# Fitting a helical minibinder to an Orf3-like domain

The site posed a problem of mixed chemistry. Aromatic and aliphatic side chains, many on loops, lay among acidic ones, so a binder had to cover greasy surface without stranding charges away from water. The target was a plasmid pRiA4b Orf3-like domain-containing protein from Flavobacteriales, and the binder had 79 residues and three helices. All structures and binding effects here were computed, not measured, and may be mistaken.

Target sequence: MVIKFRILLDTEKNVFRDIEIEDSQTFEALHYSILDAFEWEADEMASFYASNEDWEKGDEIPLMDIQEEFGPKSLKIMSQIKLSDLINEVGQKYIYVFDFLLMWCFYVDVLEIKAAEEGIDYPQLTMIYGDVPNRTEKAPVDFSGEKDESTLDDEEDNEDDDDFNFDDLINN

Starting binder: QDESLRRRRRRRIRRSLFPYGLKKLTLYLLYENRENGISPEEIVEIVMEIARKNYPSFLDDVDEDDIEKFIKKVLKKKQ

Backbone model:
């Protein structure tokens, strides 16, 4: 089977790429396919996080298990997990983070699961929208709160998780 | 309207990921310098410099001492 992903870069403007990849490939192959689609070199740390409809961070799939080098071994890495091991329905979501110095975040959405087409070399870039930003020149991330002139009439007024909880991260 | 909702959701996601980013950066620096012998104080200085440069609005909301304490706890747990 082939999975069609939409990969949305977390920037002020809409920038996304659609990638089709065989589900027998690994999350590491998807990692390289994302960076190829954005024309960035695969030379930094990266992780996928399983996610949901609210884009909450779930289980991590890292490129490299740094914890194994300094602690108990427990994490499977991207090269050890096939896409088909975890992805079986449209609408499944992942957060992909690349370069933990700049924290480039990508919203990964499963758009389609379909039969592979004969004569097509997968992975395949099928949609290009928006200009890719300079990888090394990221605008500072705005954490200043809810007040943004462009979002004053925002309908999403759900329960806010505004506090940074560092203690939970240490124990996890 | 959809764009406004997506922008607010993205901001929430960034805020939830930032502490994990600090943890990953701390562990990465420890790993990259495992042969050179980097001190916890040096790692704190590097991480704080990166935070000030790339996440200045975060530092308006969170005390830098709390971030430093977090980095040091991450490093102590790995010893």
């Amino acid at each position: 089977m082939v999975i069609k992903f939409r990969i949305l870069l977390d920037t002020e403007k809409n920038v996304f790429r659609d990638i089709e990849i065989e589900d027998s490939q690994t999350f590491e192959a998807l990692h390289y396919s994302i960076l190829d689609a954005f024309e960035w070199e695969a030379d930094e740390m990266a992780s996928f996080y399983a996610s949901n409809e609210d884009w909450e961070k779930g289980d991590e799939i890292p490129l490299m298990d740094i914890q194994e080098e300094f602690g108990p071994k427990s994490l499977k890495i991207m090269s050890q997990i096939k896409l088909s091991d975890l992805i079986n329905e449209v609408g499944q979501k992942y957060i992909y983070v690349f370069d933990f110095l700049l924290m480039w975040c990508f919203y990964v959405d499963v758009l389609e699961i379909k039969a592979a087409e004969e004569g097509i070399d997968y992975p395949q870039l099928t949609m290009i929208y928006g200009d890719v930003p300079n990888r090394t020149e990221k605008a500072p991330v705005d954490f200043s709160g809810e007040k943004d002139e462009s979002t004053l009439d925002d309908e999403e007024d759900n329960e806010d998780d505004d506090d940074f909880n560092f203690d939970d991260l240490i124990n996890n | 309207q959809d764009e406004s909702l997506r922008r607010r959701r993205r901001r929430r996601i960034r805020r939830s990921l930032f502490p994990y980013g600090l943890k990953k950066l701390t562990l990465y620096l420890l790993y990259e310098n495992r042969e050179n012998g980097i001190s916890p104080e040096e790692i704190v200085e590097i991480v704080m410099e990166i935070a000030r440069k790339n996440y200045p609005s975060f530092l308006d909301d969170v005390d830098e001492d709390d971030i430093e304490k977090f980095i040091k706890k991450v490093l102590k747990k790995k010893q």

The binder's first helix made most of the initial contacts, helped by the loop after helix 2 and by helix 3. Each variant was made from the working design, meaning the best so far.

## 1. E3L, R11F, S57T and K78Q

After E3L, R11F, S57T and K78Q, the predicted interface was less stable, and the starting design stayed. Binder Glu3 and Arg11, in helix 1, had only grazed the target. Loop residue Ser57 had hydrogen-bonded to the backbone of target Val141 and Phe143, and Lys78 in helix 3 had rested against target Gln67 and Phe70. The variant could not be placed reliably, leaving the cause open.

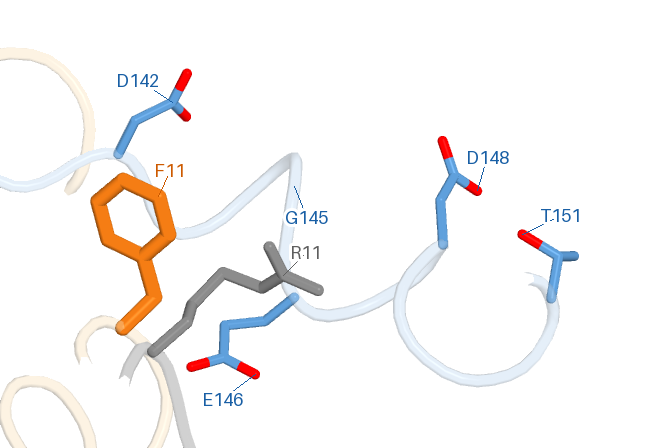
R11F, with the old side chain gray and the new one orange, near target Asp142, Gly145 and Glu146 in blue. Each close-up shows one of several predicted models, with close polar atoms joined by dashes; the text follows the consensus of the predictions, so the two can differ.

## 2. R11Q, P19I, K24N and F70M

With R11Q, P19I, K24N and F70M, binding was expected to be comparable, and the variant was set aside. In a shifted pose, binder Gln11 hydrogen-bonded to the target's Glu146 backbone, while position 24 traded a salt bridge with target Glu60 for a hydrogen bond to Tyr49. Binder positions 19 and 70 lost their hold on target Phe166 and Leu169. Gains and losses may have cancelled.

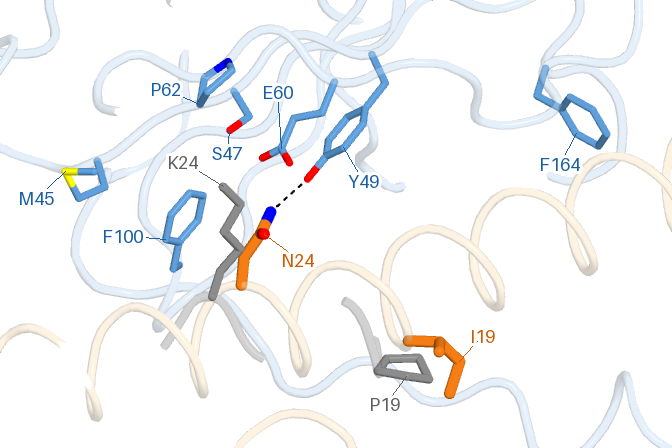
K24N and P19I with target Tyr49, Glu60, Phe100 and Phe164.

## 3. I13T, R15M, L22N and S57P

With I13T, R15M, L22N and S57P, predicted affinity fell. Binder Ile13 had covered target Trp55 and Tyr107, and Leu22 had met target Phe166, surfaces that polar replacements probably suited less well. Methionine and proline also could not reproduce the side-chain hydrogen bonds of arginine and serine. No dependable pose emerged to separate these possibilities.

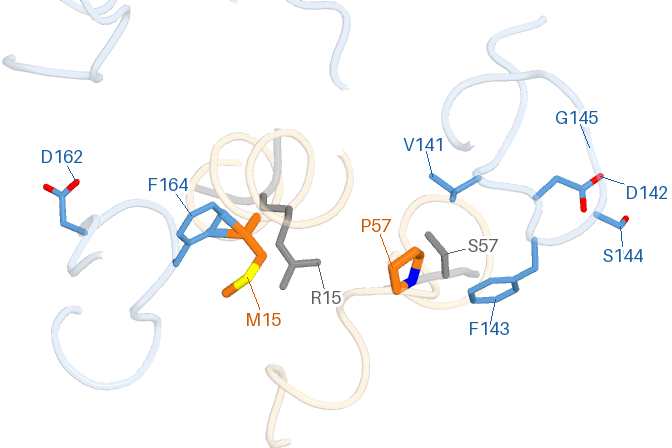
R15M and S57P with target Val141, Phe143, Asp162 and Phe164.

## 4. P19V

Computed against the working design, P19V was negative for binding. Binder Pro19, in helix 1, had nestled against target Phe164, Phe166 and Leu169. Valine is also nonpolar, so the ring's shape or its influence on the helix may have mattered here, although the new complex was too uncertain to tell.

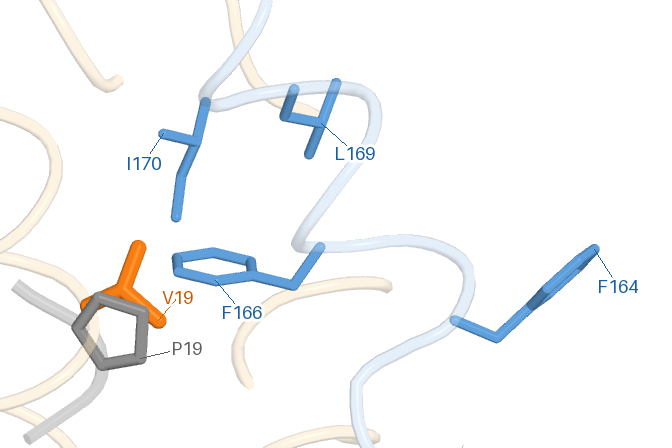
P19V beside target Phe164, Phe166, Leu169 and Ile170.

## 5. K78R

After K78R, the modelled interface was about as stable as before, and lysine was retained. Near the end of helix 3, arginine kept the contact with target Phe70, gave up Gln67 and formed a salt bridge with Glu69. Such a pair may gain little when water competes for both charges.

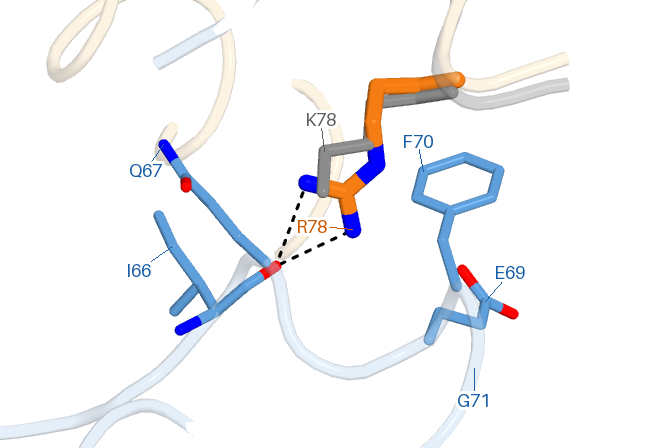
K78R near target Gln67, Glu69 and Phe70.

## 6. L30I

With L30I, binding was predicted to be comparable, so leucine stayed. This helix 1 position lost contact with target Phe70, but binder Leu27, a turn away, took up that ring and perhaps compensated.

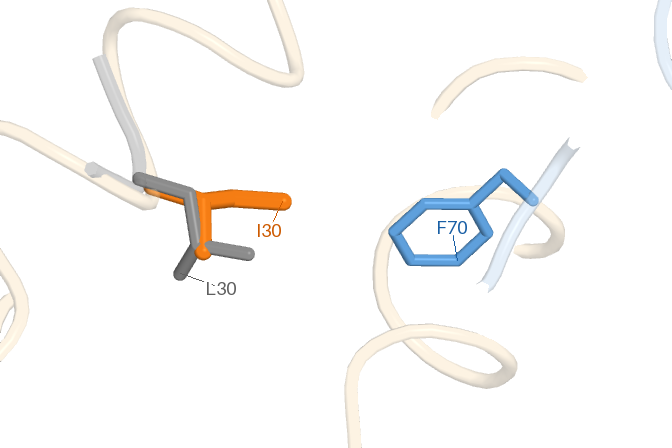
L30I and target Phe70.

## 7. R14G

With R14G, computed affinity stayed about where it was, and the mutation was not kept. Removing this helix 1 side chain cost a salt bridge to target Asp10 and packing against Val141. The binder shifted, losing some other contacts while its Ile13 reached target Ile95. The arginine apparently contributed little on balance.

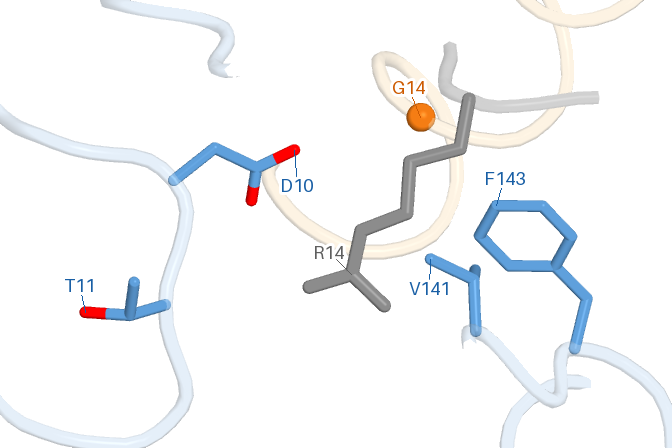
R14G among target Asp10, Val141 and Phe143.

## 8. R9K, R11L, R12M and Y20L

Together, R9K, R11L, R12M and Y20L were computed to be negative for binding. Along helix 1, Arg9 had lain against target Trp55, Arg12 had hydrogen-bonded to the target's Asp54 backbone, and Tyr20 had spanned target Lys57 and Leu169. Binder Arg11 was peripheral. Losing flat guanidinium groups and an aromatic ring could have loosened this stretch, but no trustworthy pose was available.

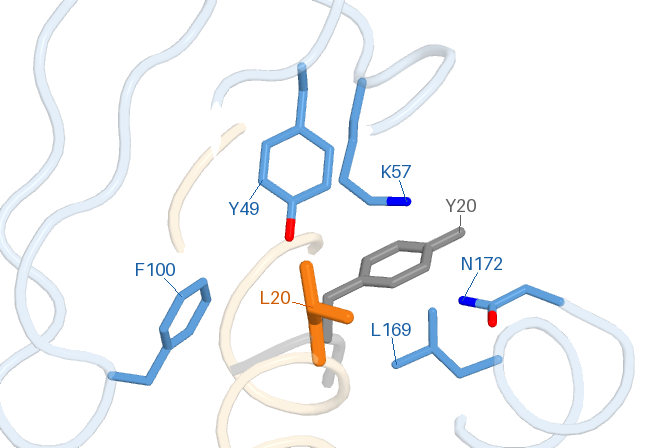
Y20L with target Tyr49, Lys57 and Leu169.

## 9. R7Q, R14M, R15Q and D66Q

After R7Q, R14M, R15Q and D66Q, the predicted interface was more stable, and this became the working design. The pose moved, and binder Met14 lay against target Cys105 and Phe143, whereas arginine had paired with Asp10. A flexible, uncharged side chain plausibly suited that nonpolar patch. Binder Gln15 lost the arginine's contacts, while Gln7 and, in helix 3, Gln66 only brushed the target. No mutation could be credited individually.

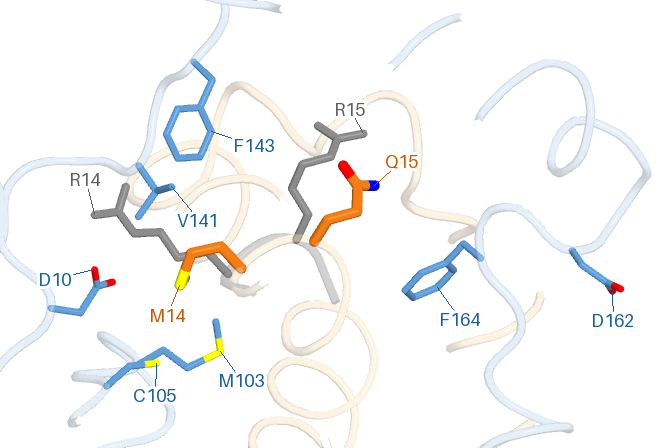
R14M and R15Q with target Asp10, Cys105, Phe143 and Phe164.

## 10. K24R

With K24R, binding was expected to be much the same, and lysine remained. From helix 1, either side chain paired with target Glu60 and leaned on Phe100, suggesting that both supplied the needed reach and charge.

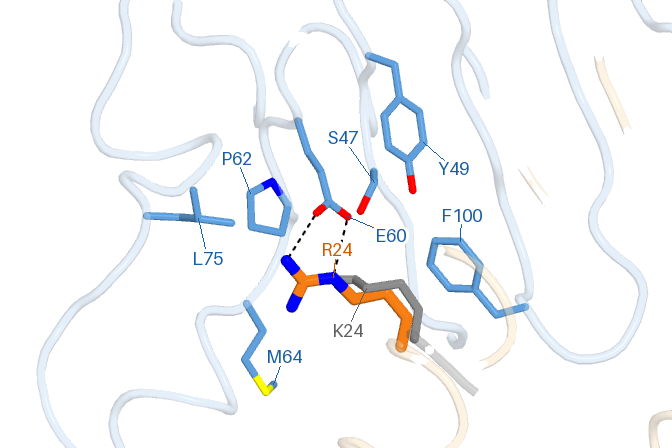
K24R beside target Glu60 and Phe100.

## 11. R12V, K23I, V62S and F70E

With R12V, K23I, V62S and F70E, modelled affinity dropped. Binder Arg12 had bonded to the target's Asp54 backbone, binder Lys23 and Phe70 had both touched target Phe166, and loop residue Val62 had no lasting partner. Putting glutamate beside an aromatic patch was one plausible cost, though the complex could not be modelled with confidence.

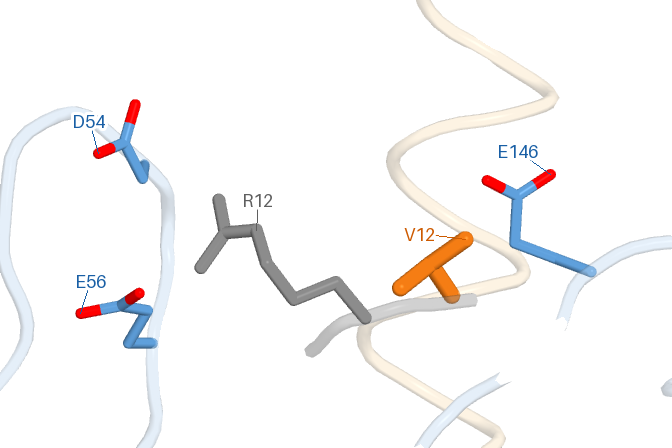
R12V near target Asp54, Glu56 and Glu146.

## 12. M14R, Y55F, S57D and K69E

Against the working design, M14R, Y55F, S57D and K69E came out negative for predicted binding. In a shifted pose, binder Arg14 regained target Asp10 but left Cys105. In the binder loop, Phe55 kept its packing but lost the hydrogen bond to the target's Leu102 backbone. Binder Asp57 put a negative charge beside target Asp142, formerly serine's hydrogen-bond partner, and probably repelled it. Position 69 in helix 3 stayed out of contact.

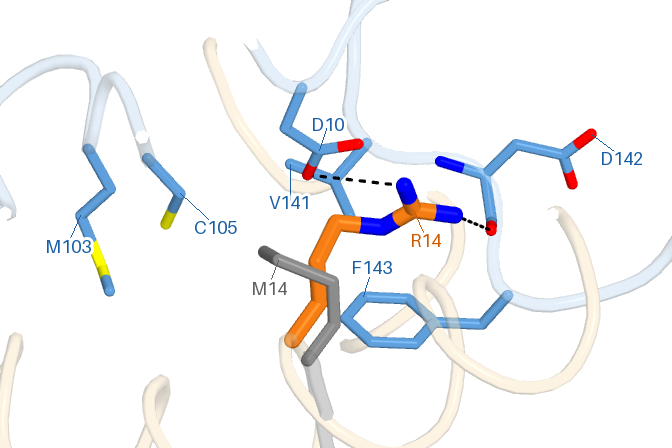
M14R with target Asp10, Cys105, Asp142 and Phe143.

## 13. I13L, P19V, E42D and I71V

After I13L, P19V, E42D and I71V, the computed interface was more stable, and all four were carried forward. As the binder resettled, its Leu13 left target Trp55, kept Tyr107 and added Lys57 and Ile95, while its Leu17 reached target Val97. Better coverage of these strand residues may have helped. Binder Asp42 and Val71, in helices 2 and 3, made no persistent contact.

Binder Val19 met target Phe164. P19V alone had been unfavorable earlier, but by now the proline only skimmed target Phe166, so there was perhaps less to lose.

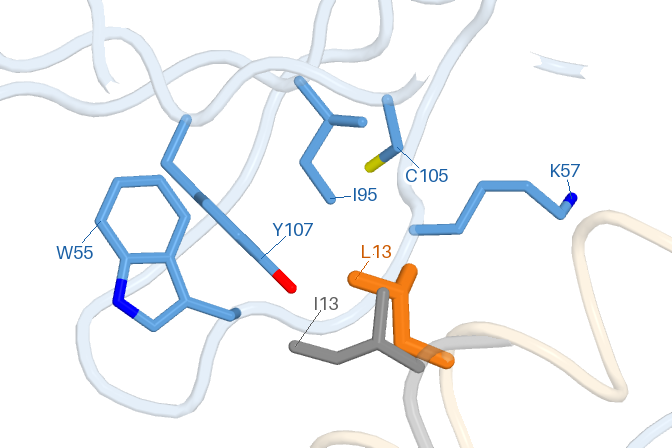
I13L among target Trp55, Lys57, Ile95 and Tyr107.

## 14. M14R, L22F, V62S and K77R

With M14R, L22F, V62S and K77R, binding was predicted to be far poorer. Binder position 14 surrendered target Cys105, Val141 and Phe143 for the Asp10 salt bridge. Target Phe164 lost binder residue 22, which now met target Met103, and also binder residue 62. Position 77 in helix 3 lost only marginal contacts. Reduced nonpolar packing was a likely cause, though the blame could not be divided.

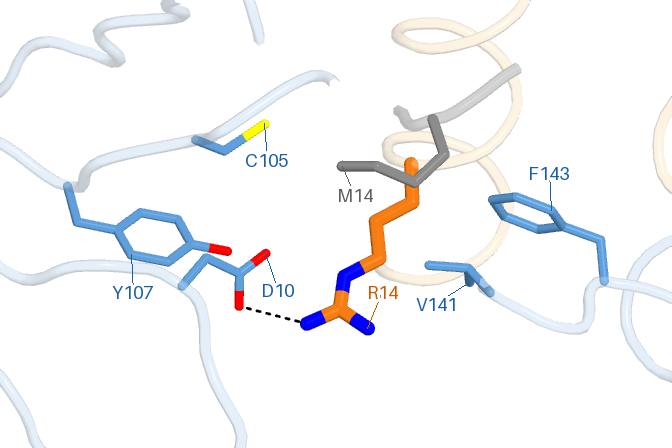
M14R near target Asp10, Cys105, Val141 and Phe143.

## 15. L22I

With L22I, predicted affinity rose sharply, giving a new working design. Isoleucine actually touched target Phe164 less than leucine had, but its helix 1 neighbors gained contacts, Lys23 with target Phe164 and Lys24 with target Leu169. A salt bridge from binder Lys73 to target Asp167 disappeared. The altered branching may have let the neighbors seat better, though the contacts hardly explained so large an effect.

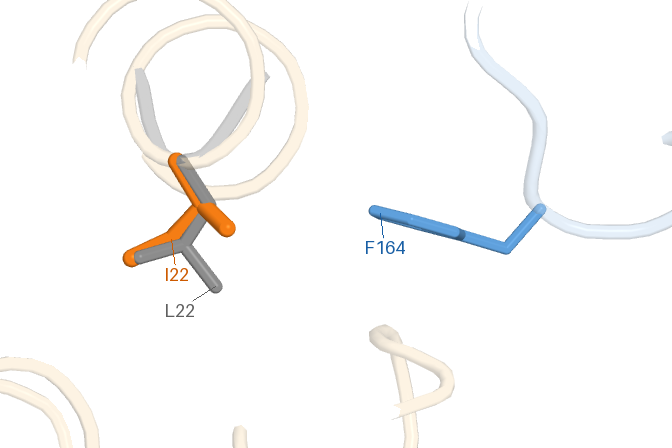
L22I and target Phe164.

## 16. K78A

Computed against the working design, K78A was strongly negative for binding and was discarded. Lysine had by then no regular target partner, whereas alanine touched target Phe70. The pose shifted, however, and despite some new contacts, binder Arg12 lost its salt bridge to target Glu56 and binder Leu13 left target Tyr107. Local contacts did not explain why a change in helix 3 reached so far.

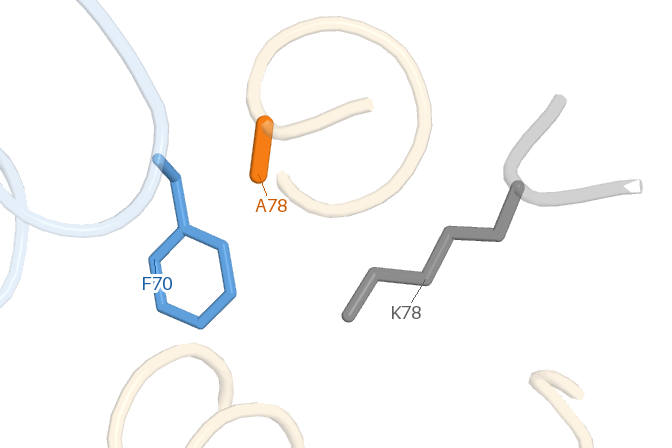
K78A near target Phe70, with the old binder laid onto the new pose.

## The resulting design

Variant 15 was the best overall, with a confidently modelled interface and far better predicted binding than the start. It carried R7Q, I13L, R14M, R15Q, P19V, L22I, E42D, D66Q and I71V.

Final binder: QDESLRQRRRRRLMQSLFVYGIKKLTLYLLYENRENGISPEDIVEIVMEIARKNYPSFLDDVDEDQIEKFVKKVLKKKQ

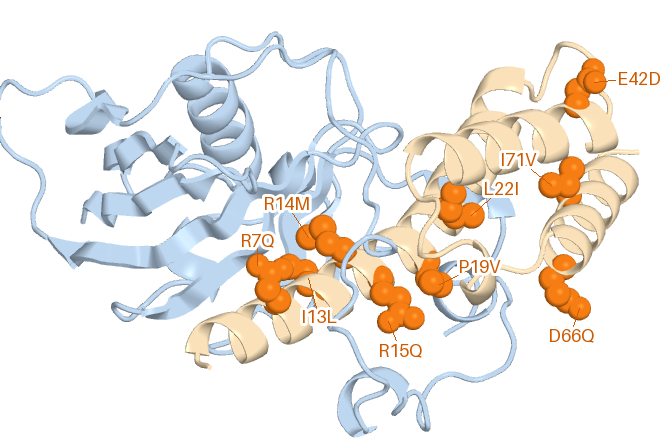
The final complex, with the target pale blue, the binder pale orange and side chains that differ from the start as orange spheres.

## What the target wanted

The predictions favored a nonpolar stripe along binder helix 1, with Leu13, Met14 and Leu17 covering target Ile95, Val97, Cys105, Tyr107 and Phe143. Binder Val19, Lys23, Val62, Ile67 and Phe70 gathered around target Phe164 and Phe166. Isoleucine at binder position 22 was the only improvement isolated by a single mutation.

Polar contacts bordered this packing. Binder Arg9, Arg10 and Arg12 paired with target acids, lysine or arginine at 24 served target Glu60, and binder Tyr20, Tyr55 and Ser57 combined packing with hydrogen bonds.

The predictions argued directly against alanine at binder position 78. Less certainly, since these came in groups, they disfavored restoring arginine at 14, placing acids at 57 or 70, and making 13, 22 or 62 polar. An added salt bridge was no assurance of better predicted binding, especially where it displaced nonpolar packing.